A lysine in a loop of the target offers its backbone as a hydrogen-bonding partner, beside a helix lined with alanines and leucines. This site belongs to a DUF1659 domain-containing protein from Dialister, and the binder is a nanobody. All structures and effects here are computed predictions, with nothing measured.

Target: MAVKKEAYDVKVQIRFENGTNSYGKTAVKTMSLGQIKLGATDQELLDAGTALAGLSSMPLAGIRRIDTGDLVEG

Starting nanobody: EVQLQASGGGLVQAGGSLRLSCAASGRTSSSYVTAWFRQAPGKEREFVTAIFLSIGLTSYTDSVKGRFTISRDNAKNTVYLEMNSLKPEDTAVYYCATARASLVRGVLDPSQYDYWGQGTQVTVSS

Modelled complex:
């Protein structure tokens, strides 16, 4: 029986630079965006995240995609 | 070569509701982002909300969160704005605008939208 991932959620995090943390590294603040179509492409998510980054004056640190799924046997 | 028609405005008492529509015709695509902007007398045009048509992702300015809901019907090429719990400060001409999502570097910036509808007046009386 083959194992497969059944995806059921996609989230995007818009990550902003937010000073320096207690370890001396750039601290990050995130804006999490849910309820995204499961078939969304990386390019679509990058485009949307970049467009939405303008809602904040904080410097953009990056766009992160998070996929969640169950592992099941086919 | 996209034409937008905004409609659904009117006069309503504070606490009331309205539903605006933005119907698109011409060469439309799910790769677009559609936004609503509003302009009150004596003020600059300001961002209200946007929806990325292909993926359904939405964003709202803080003053309308929890009261306004943007949605889409891709089969009808129409975007809707449900406005609830309306306040006198929501009084404005509401415009819908759209552009290819890949070309928008900030949803707040009206200059980044290629196609604009005619405004529809929303007036909220106290």
């Amino acid at each position: 029986m083959a194992v497969k991932k059944e995806a059921y959620d996609v989230k995007v995090q818009i990550r902003f630079e937010n000073g320096t943390n207690s370890y001396g590294k750039t601290a990050v603040k995130t804006m999490s965006l849910g309820q995204i179509k499961l078939g969304a492409t990386d390019q679509e998510l990058l485009d949307a995240g970049t467009a939405l980054a303008g809602l904040s004056s904080m410097p953009l640190a990056g766009i992160r995609r998070i996929d969640t799924g169950d592992l099941v046997e086919g | 070569e996209v034409q937008l028609q905004a409609s659904g405005g009117g006069l309503v008492q504070a606490g009331g509701s309205l539903r605006l529509s933005c119907a698109a015709s011409g060469r439309t695509s799910s790769s677009y982002v559609t936004a609503w902007f509003r302009q009150a007398p004596g003020k600059e045009r300001e961002f209200v909300t946007a929806i990325f048509l292909s993926i359904g992702l939405t964003s709202y300015t803080d003053s309308v969160k929890g009261r306004f809901t943007i949605s889409r019907d891709n089969a009808k090429n129409t975007v809707y704005l449900e406005m609830n719990s309306l306040k006198p400060e929501d009084t404005a001409v509401y415009y819908c605008a759209t552009a290819r999502a890949s070309l928008v570097r900030g949803v707040l910036d009206p200059s980044q939208y290629d196609y604009w509808g005619q405004g529809t007046q929303v007036t909220v009386s106290s």

Numbering runs sequentially along each chain, without an antibody scheme. In the binder's CDR2, I55 bonds backbone to backbone with that lysine, target K37, while S54 hydrogen-bonds to target E44, and F52 and L57 cover nonpolar surface. CDR3 lies along the target helix. Each step makes substitutions in the template, the best design so far.

We begin with G106D in CDR3, probably a better binder. Glycine grazes target A51, and aspartate grazes both A51 and G54. Binder L108 now also meets target G54, and framework F47 meets target L55. Since the aspartate itself touches so little, it may act by settling the loop. G106D joins the template.

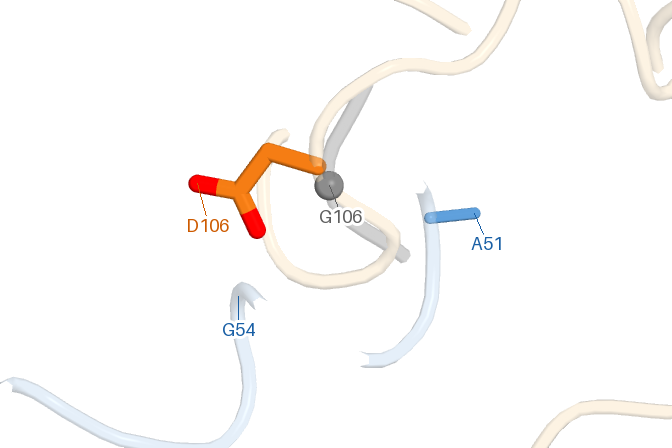
G106D near target A51 and G54, with the old side chain gray, the new one orange and target residues blue. Only one of the repeated predictions is pictured each time, with dashes for its possible hydrogen bonds; some don't hold up in repeat predictions, and the text doesn't count them.

When you put D106W and L108Q into the binder, predicted affinity falls sharply. The aspartate's light touch on target A51 and G54, and the leucine's packing on G54 and L55, give way to no reliable pose. Crowding by tryptophan is plausible, but the two effects cannot be separated.

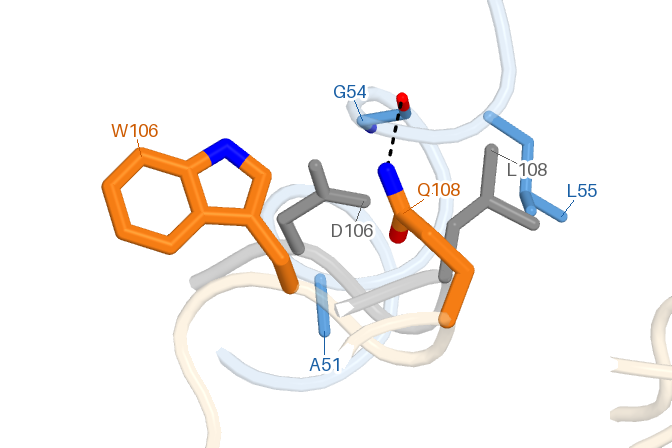
D106W and L108Q with target A51, G54 and L55.

If S59F and R105K are tested, they should come out about level with the template. In CDR2, phenylalanine presses against target L52 and L55, which serine only brushed. In CDR3, lysine loosens the contact arginine had with target T50. Gains and losses elsewhere, including F47's lost contact with target L55, may balance out. Neither substitution is kept.

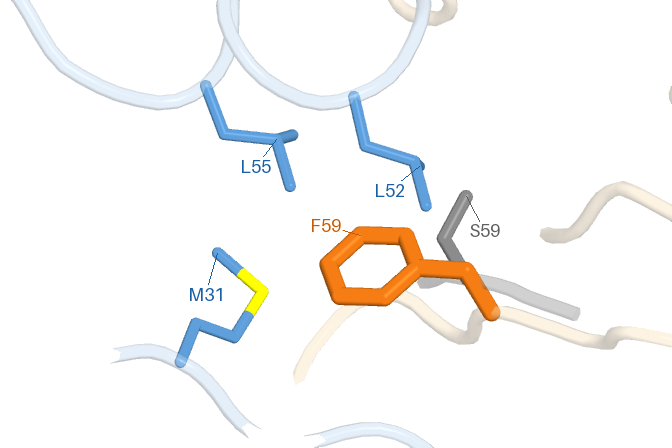
S59F with target M31, L52 and L55.

Modelling places I55V below the template. Valine keeps the backbone bond to target K37 and the packing on A40 and E44, and even adds L45. The contacts do not explain the decline, though a side chain one carbon smaller may fill the space less well.

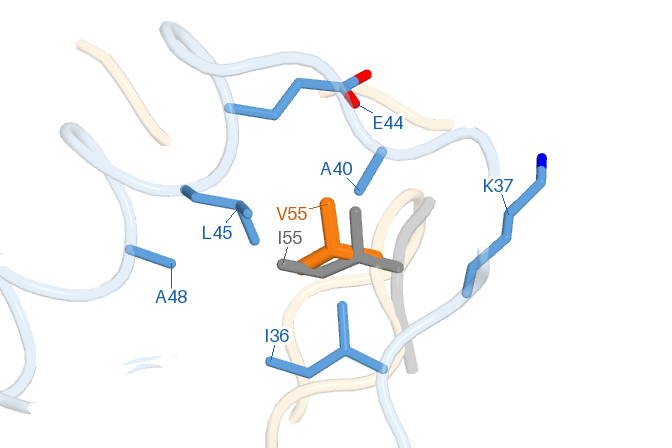
I55V with target K37, A40, E44 and L45.

The L57T variant is predicted to bind worse and is dropped. Leucine rests against target L33, I36 and L52, whereas threonine hydrogen-bonds to the backbone of G34. One polar bond apparently fails to repay the lost hydrophobic packing.

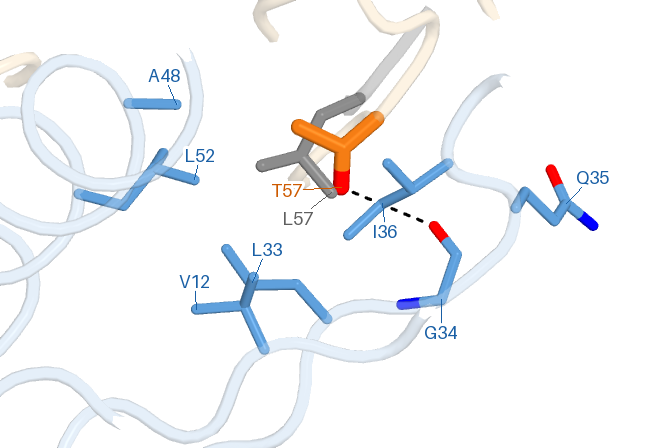
L57T with target L33, G34, I36 and L52.

Next is V107Y in CDR3, probably a far worse binder. Valine bonds through its backbone to target A51 and nestles against A51, L52 and L55. With tyrosine, no convincing complex emerges. A backbone held this close to the helix likely leaves little room for a ring.

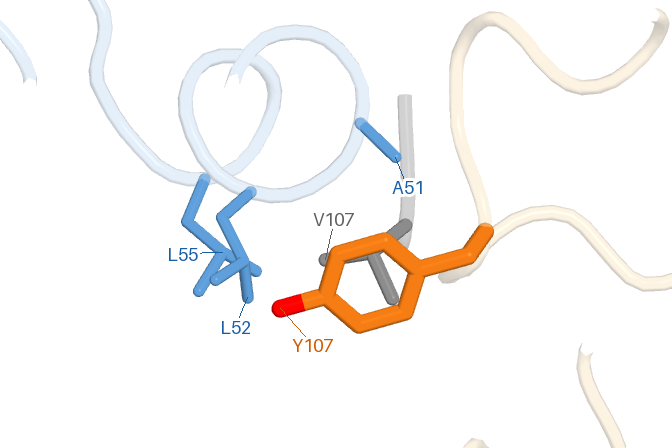
V107Y with target A51, L52 and L55.

Put in I55Y and A101Y together, and expected affinity drops steeply. Isoleucine sits between target K37, A40 and E44, while the CDR3 alanine just reaches target D47. The double tyrosine variant has no dependable pose, and either added ring could be responsible.

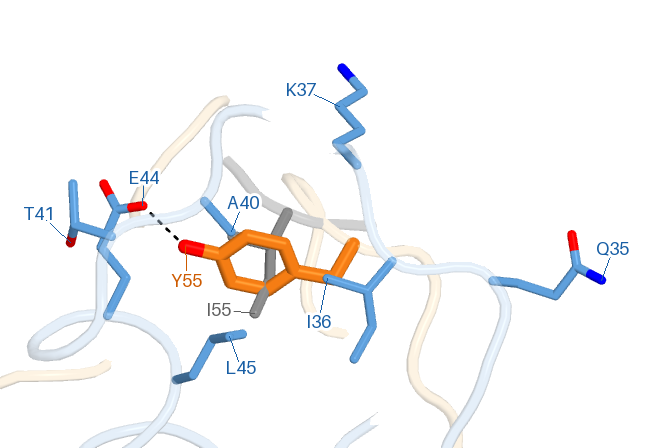
I55Y with target K37, A40, E44 and L45.

F52G with G56Y should come out far behind the template. This pair strips the ring that covers target A48, A51 and L52 and adds one where glycine skims target Q35. The binder can no longer be placed with confidence. Lost packing and a constrained CDR2 are both possible causes.

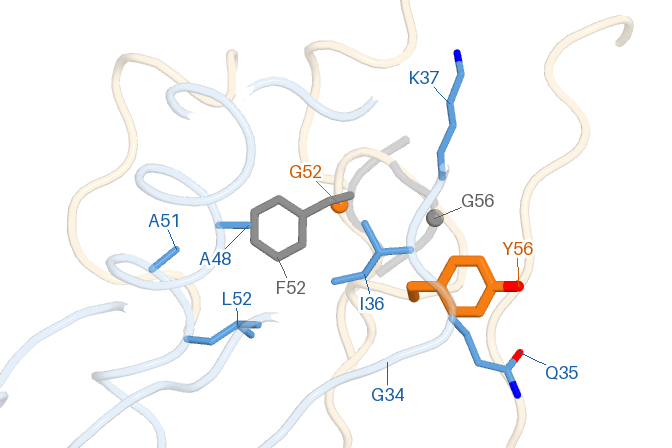
F52G and G56Y laid onto the earlier design's pose, with target Q35, A48, A51 and L52.

The calculation ranks D106E below the template. Glutamate has the same charge as aspartate and the same faint contact with target A51 and G54. The contacts offer no explanation, but charge alone evidently does not suffice, and the shorter side chain may suit the loop better.

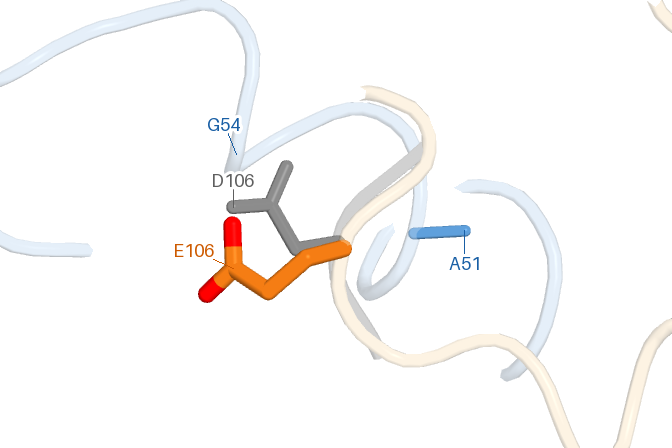
D106E with target A51 and G54.

The L57K variant is expected to bind far worse and is discarded. Leucine's packing on target L33, I36 and L52 is replaced by an uncertain pose. Burying a charge among these nonpolar side chains would be costly, which may be the reason.

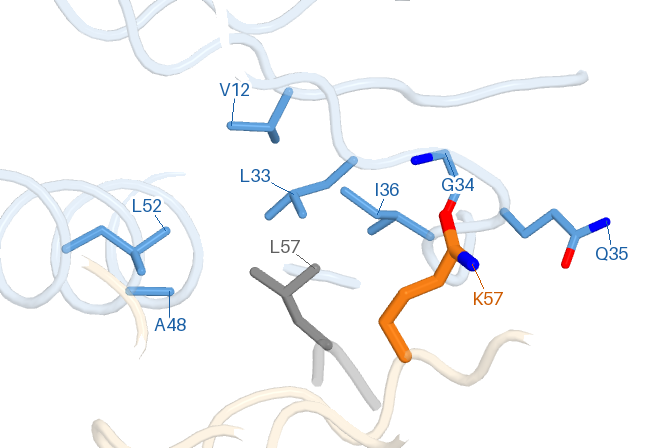
L57K with target L33, I36 and L52.

Now take I55T, probably a much worse binder. Threonine branches like isoleucine but is smaller and carries a hydroxyl. The fit against target K37, A40 and E44 gives way to no trustworthy pose. Read alongside valine, this suggests that both size and hydrophobicity matter here.

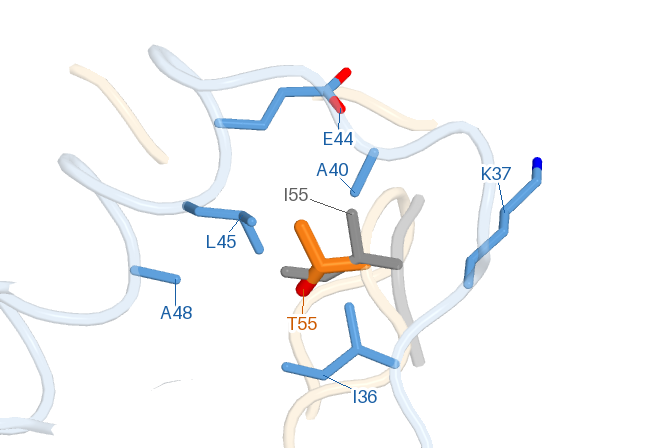
I55T with target K37, A40, E44 and L45.

With L57M in the binder, modelled affinity falls. Methionine retains leucine's contacts with target L33, I36 and L52 and extends to V12 and A48. Touching more residues does not guarantee a better fit, and the flexible chain may cost more to hold in place.

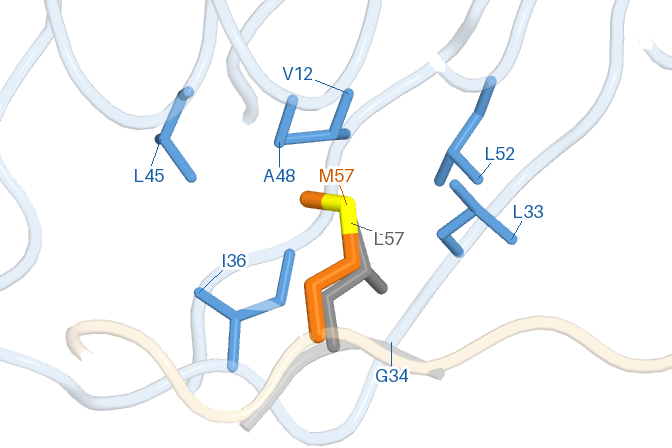
L57M with target V12, L33, I36, A48 and L52.

If I55W is tested, it should finish well behind the template. Where isoleucine fits beside target K37, A40 and E44, tryptophan yields no credible pose. It is hydrophobic but presumably too large, so this space seems to limit size in both directions.

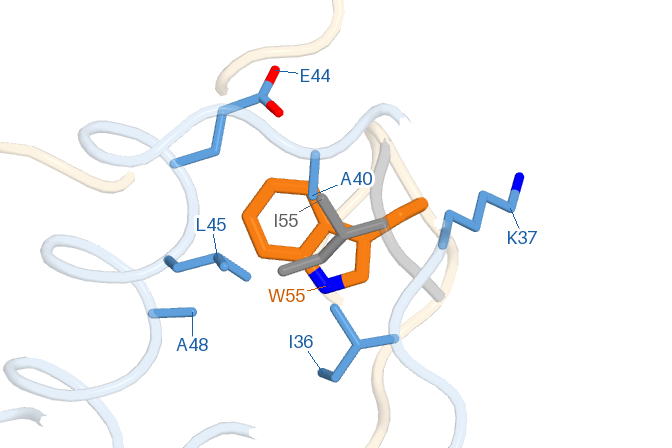
I55W with target K37, A40, E44 and L45.

Prediction puts L108G far above the template. Leucine lies against target G54 and L55, while glycine hardly touches L55, and binder D106 now packs against target G54. Removing the side chain may relieve crowding or free CDR3 to sit closer to the helix. L108G is carried forward.

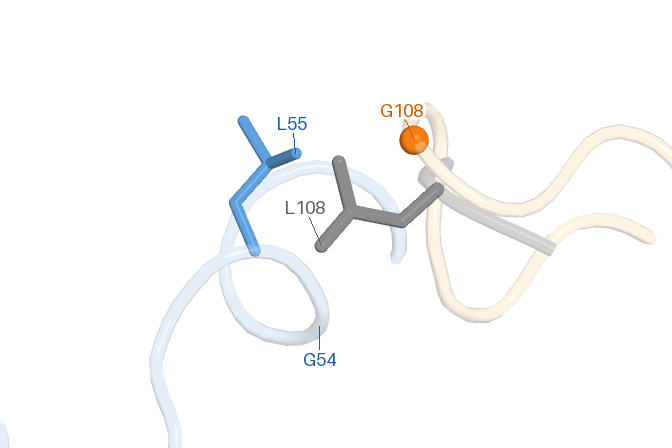
L108G with target G54 and L55.

The I55V variant, made on this new template, is predicted to bind worse and is set aside. Valine again touches target A40, E44 and L45, but this time the backbone bond to K37 disappears, and binder L57 loses target L52. The preference for isoleucine appears to survive the change in CDR3.

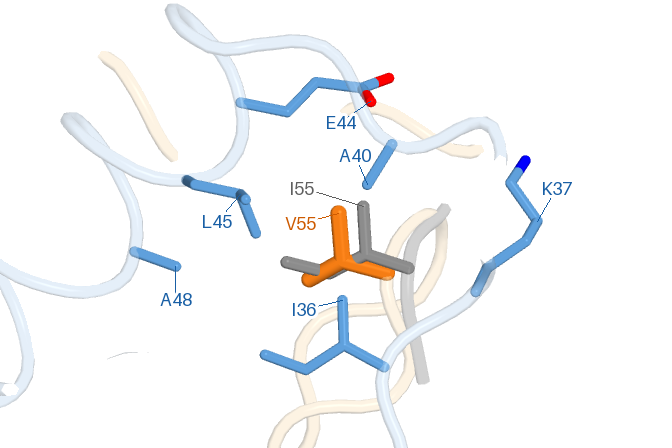
I55V on the updated template, with target K37, A40, E44 and L45.

Consider L53P with S59F, probably a better binder. Leucine 53 has no steady contact, whereas the proline's backbone hydrogen-bonds to target K37. Phenylalanine turns serine's light touch on target L52 and L55 into packing and reaches M31. Binder I55 gains target L45, while L57 loses L52. Proline may stiffen CDR2 as the ring covers nonpolar surface, but neither is tested alone. Both enter the template.

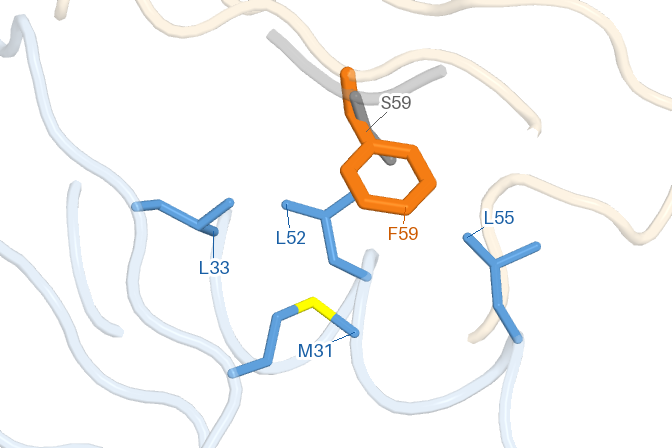
S59F with target M31, L33, L52 and L55.

When you introduce G56I, predicted affinity declines. Glycine grazes target Q35 and K37. Isoleucine packs against K37, but binder P53 loses its bond to that lysine. A branched residue may distort a turn that depends on glycine's flexibility.

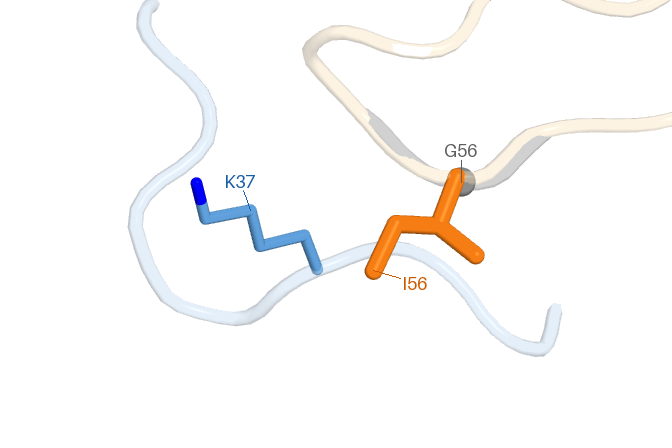
G56I with target K37.

L57Y with S102T should come out roughly even with the template. Tyrosine keeps leucine's contact with target L33 and adds L52. In CDR3, threonine hydrogen-bonds to target D47, which serine only approached. Meanwhile binder S54 trades its hydrogen bond to target E44 for simple packing, perhaps offsetting the gains. The template stands.

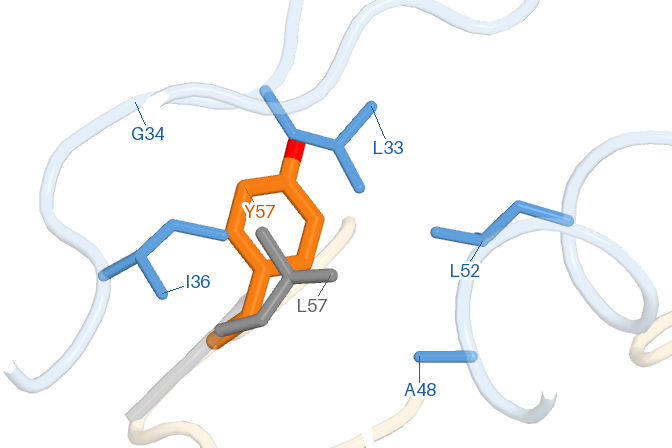
L57Y with target L33, I36 and L52.

The best design carries L53P, S59F, G106D and L108G. It is predicted to bind far better than the starting nanobody, with a confidently modelled interface.

Final nanobody: EVQLQASGGGLVQAGGSLRLSCAASGRTSSSYVTAWFRQAPGKEREFVTAIFPSIGLTFYTDSVKGRFTISRDNAKNTVYLEMNSLKPEDTAVYYCATARASLVRDVGDPSQYDYWGQGTQVTVSS

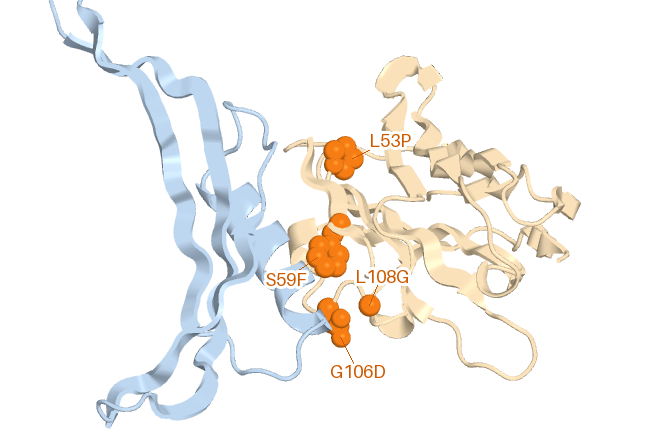
The final complex, with the target pale blue, the binder pale orange and side chains that differ from the start as orange spheres.

For this target, the predictions favor closely fitted nonpolar side chains held by backbone hydrogen bonds. Binder I55 and V107 supply both, bonding to target K37 and A51 respectively. F52 and F59, with framework F47, cover the hydrophobic surface around target L52 and L55. Position 57 does well with leucine against target L33, although tyrosine is tolerated alongside S102T. P53 and S54 add hydrogen bonds to target K37 and E44.

Around these anchors, the predictions favor small residues: glycine at binder positions 56 and 108, and aspartate at 106. They argue against shrinking or enlarging I55, putting a bulky ring at 107, lengthening D106, or placing threonine, lysine or methionine at 57. Extra contacts alone are a poor guide, since the largest predicted gain comes from removing a side chain.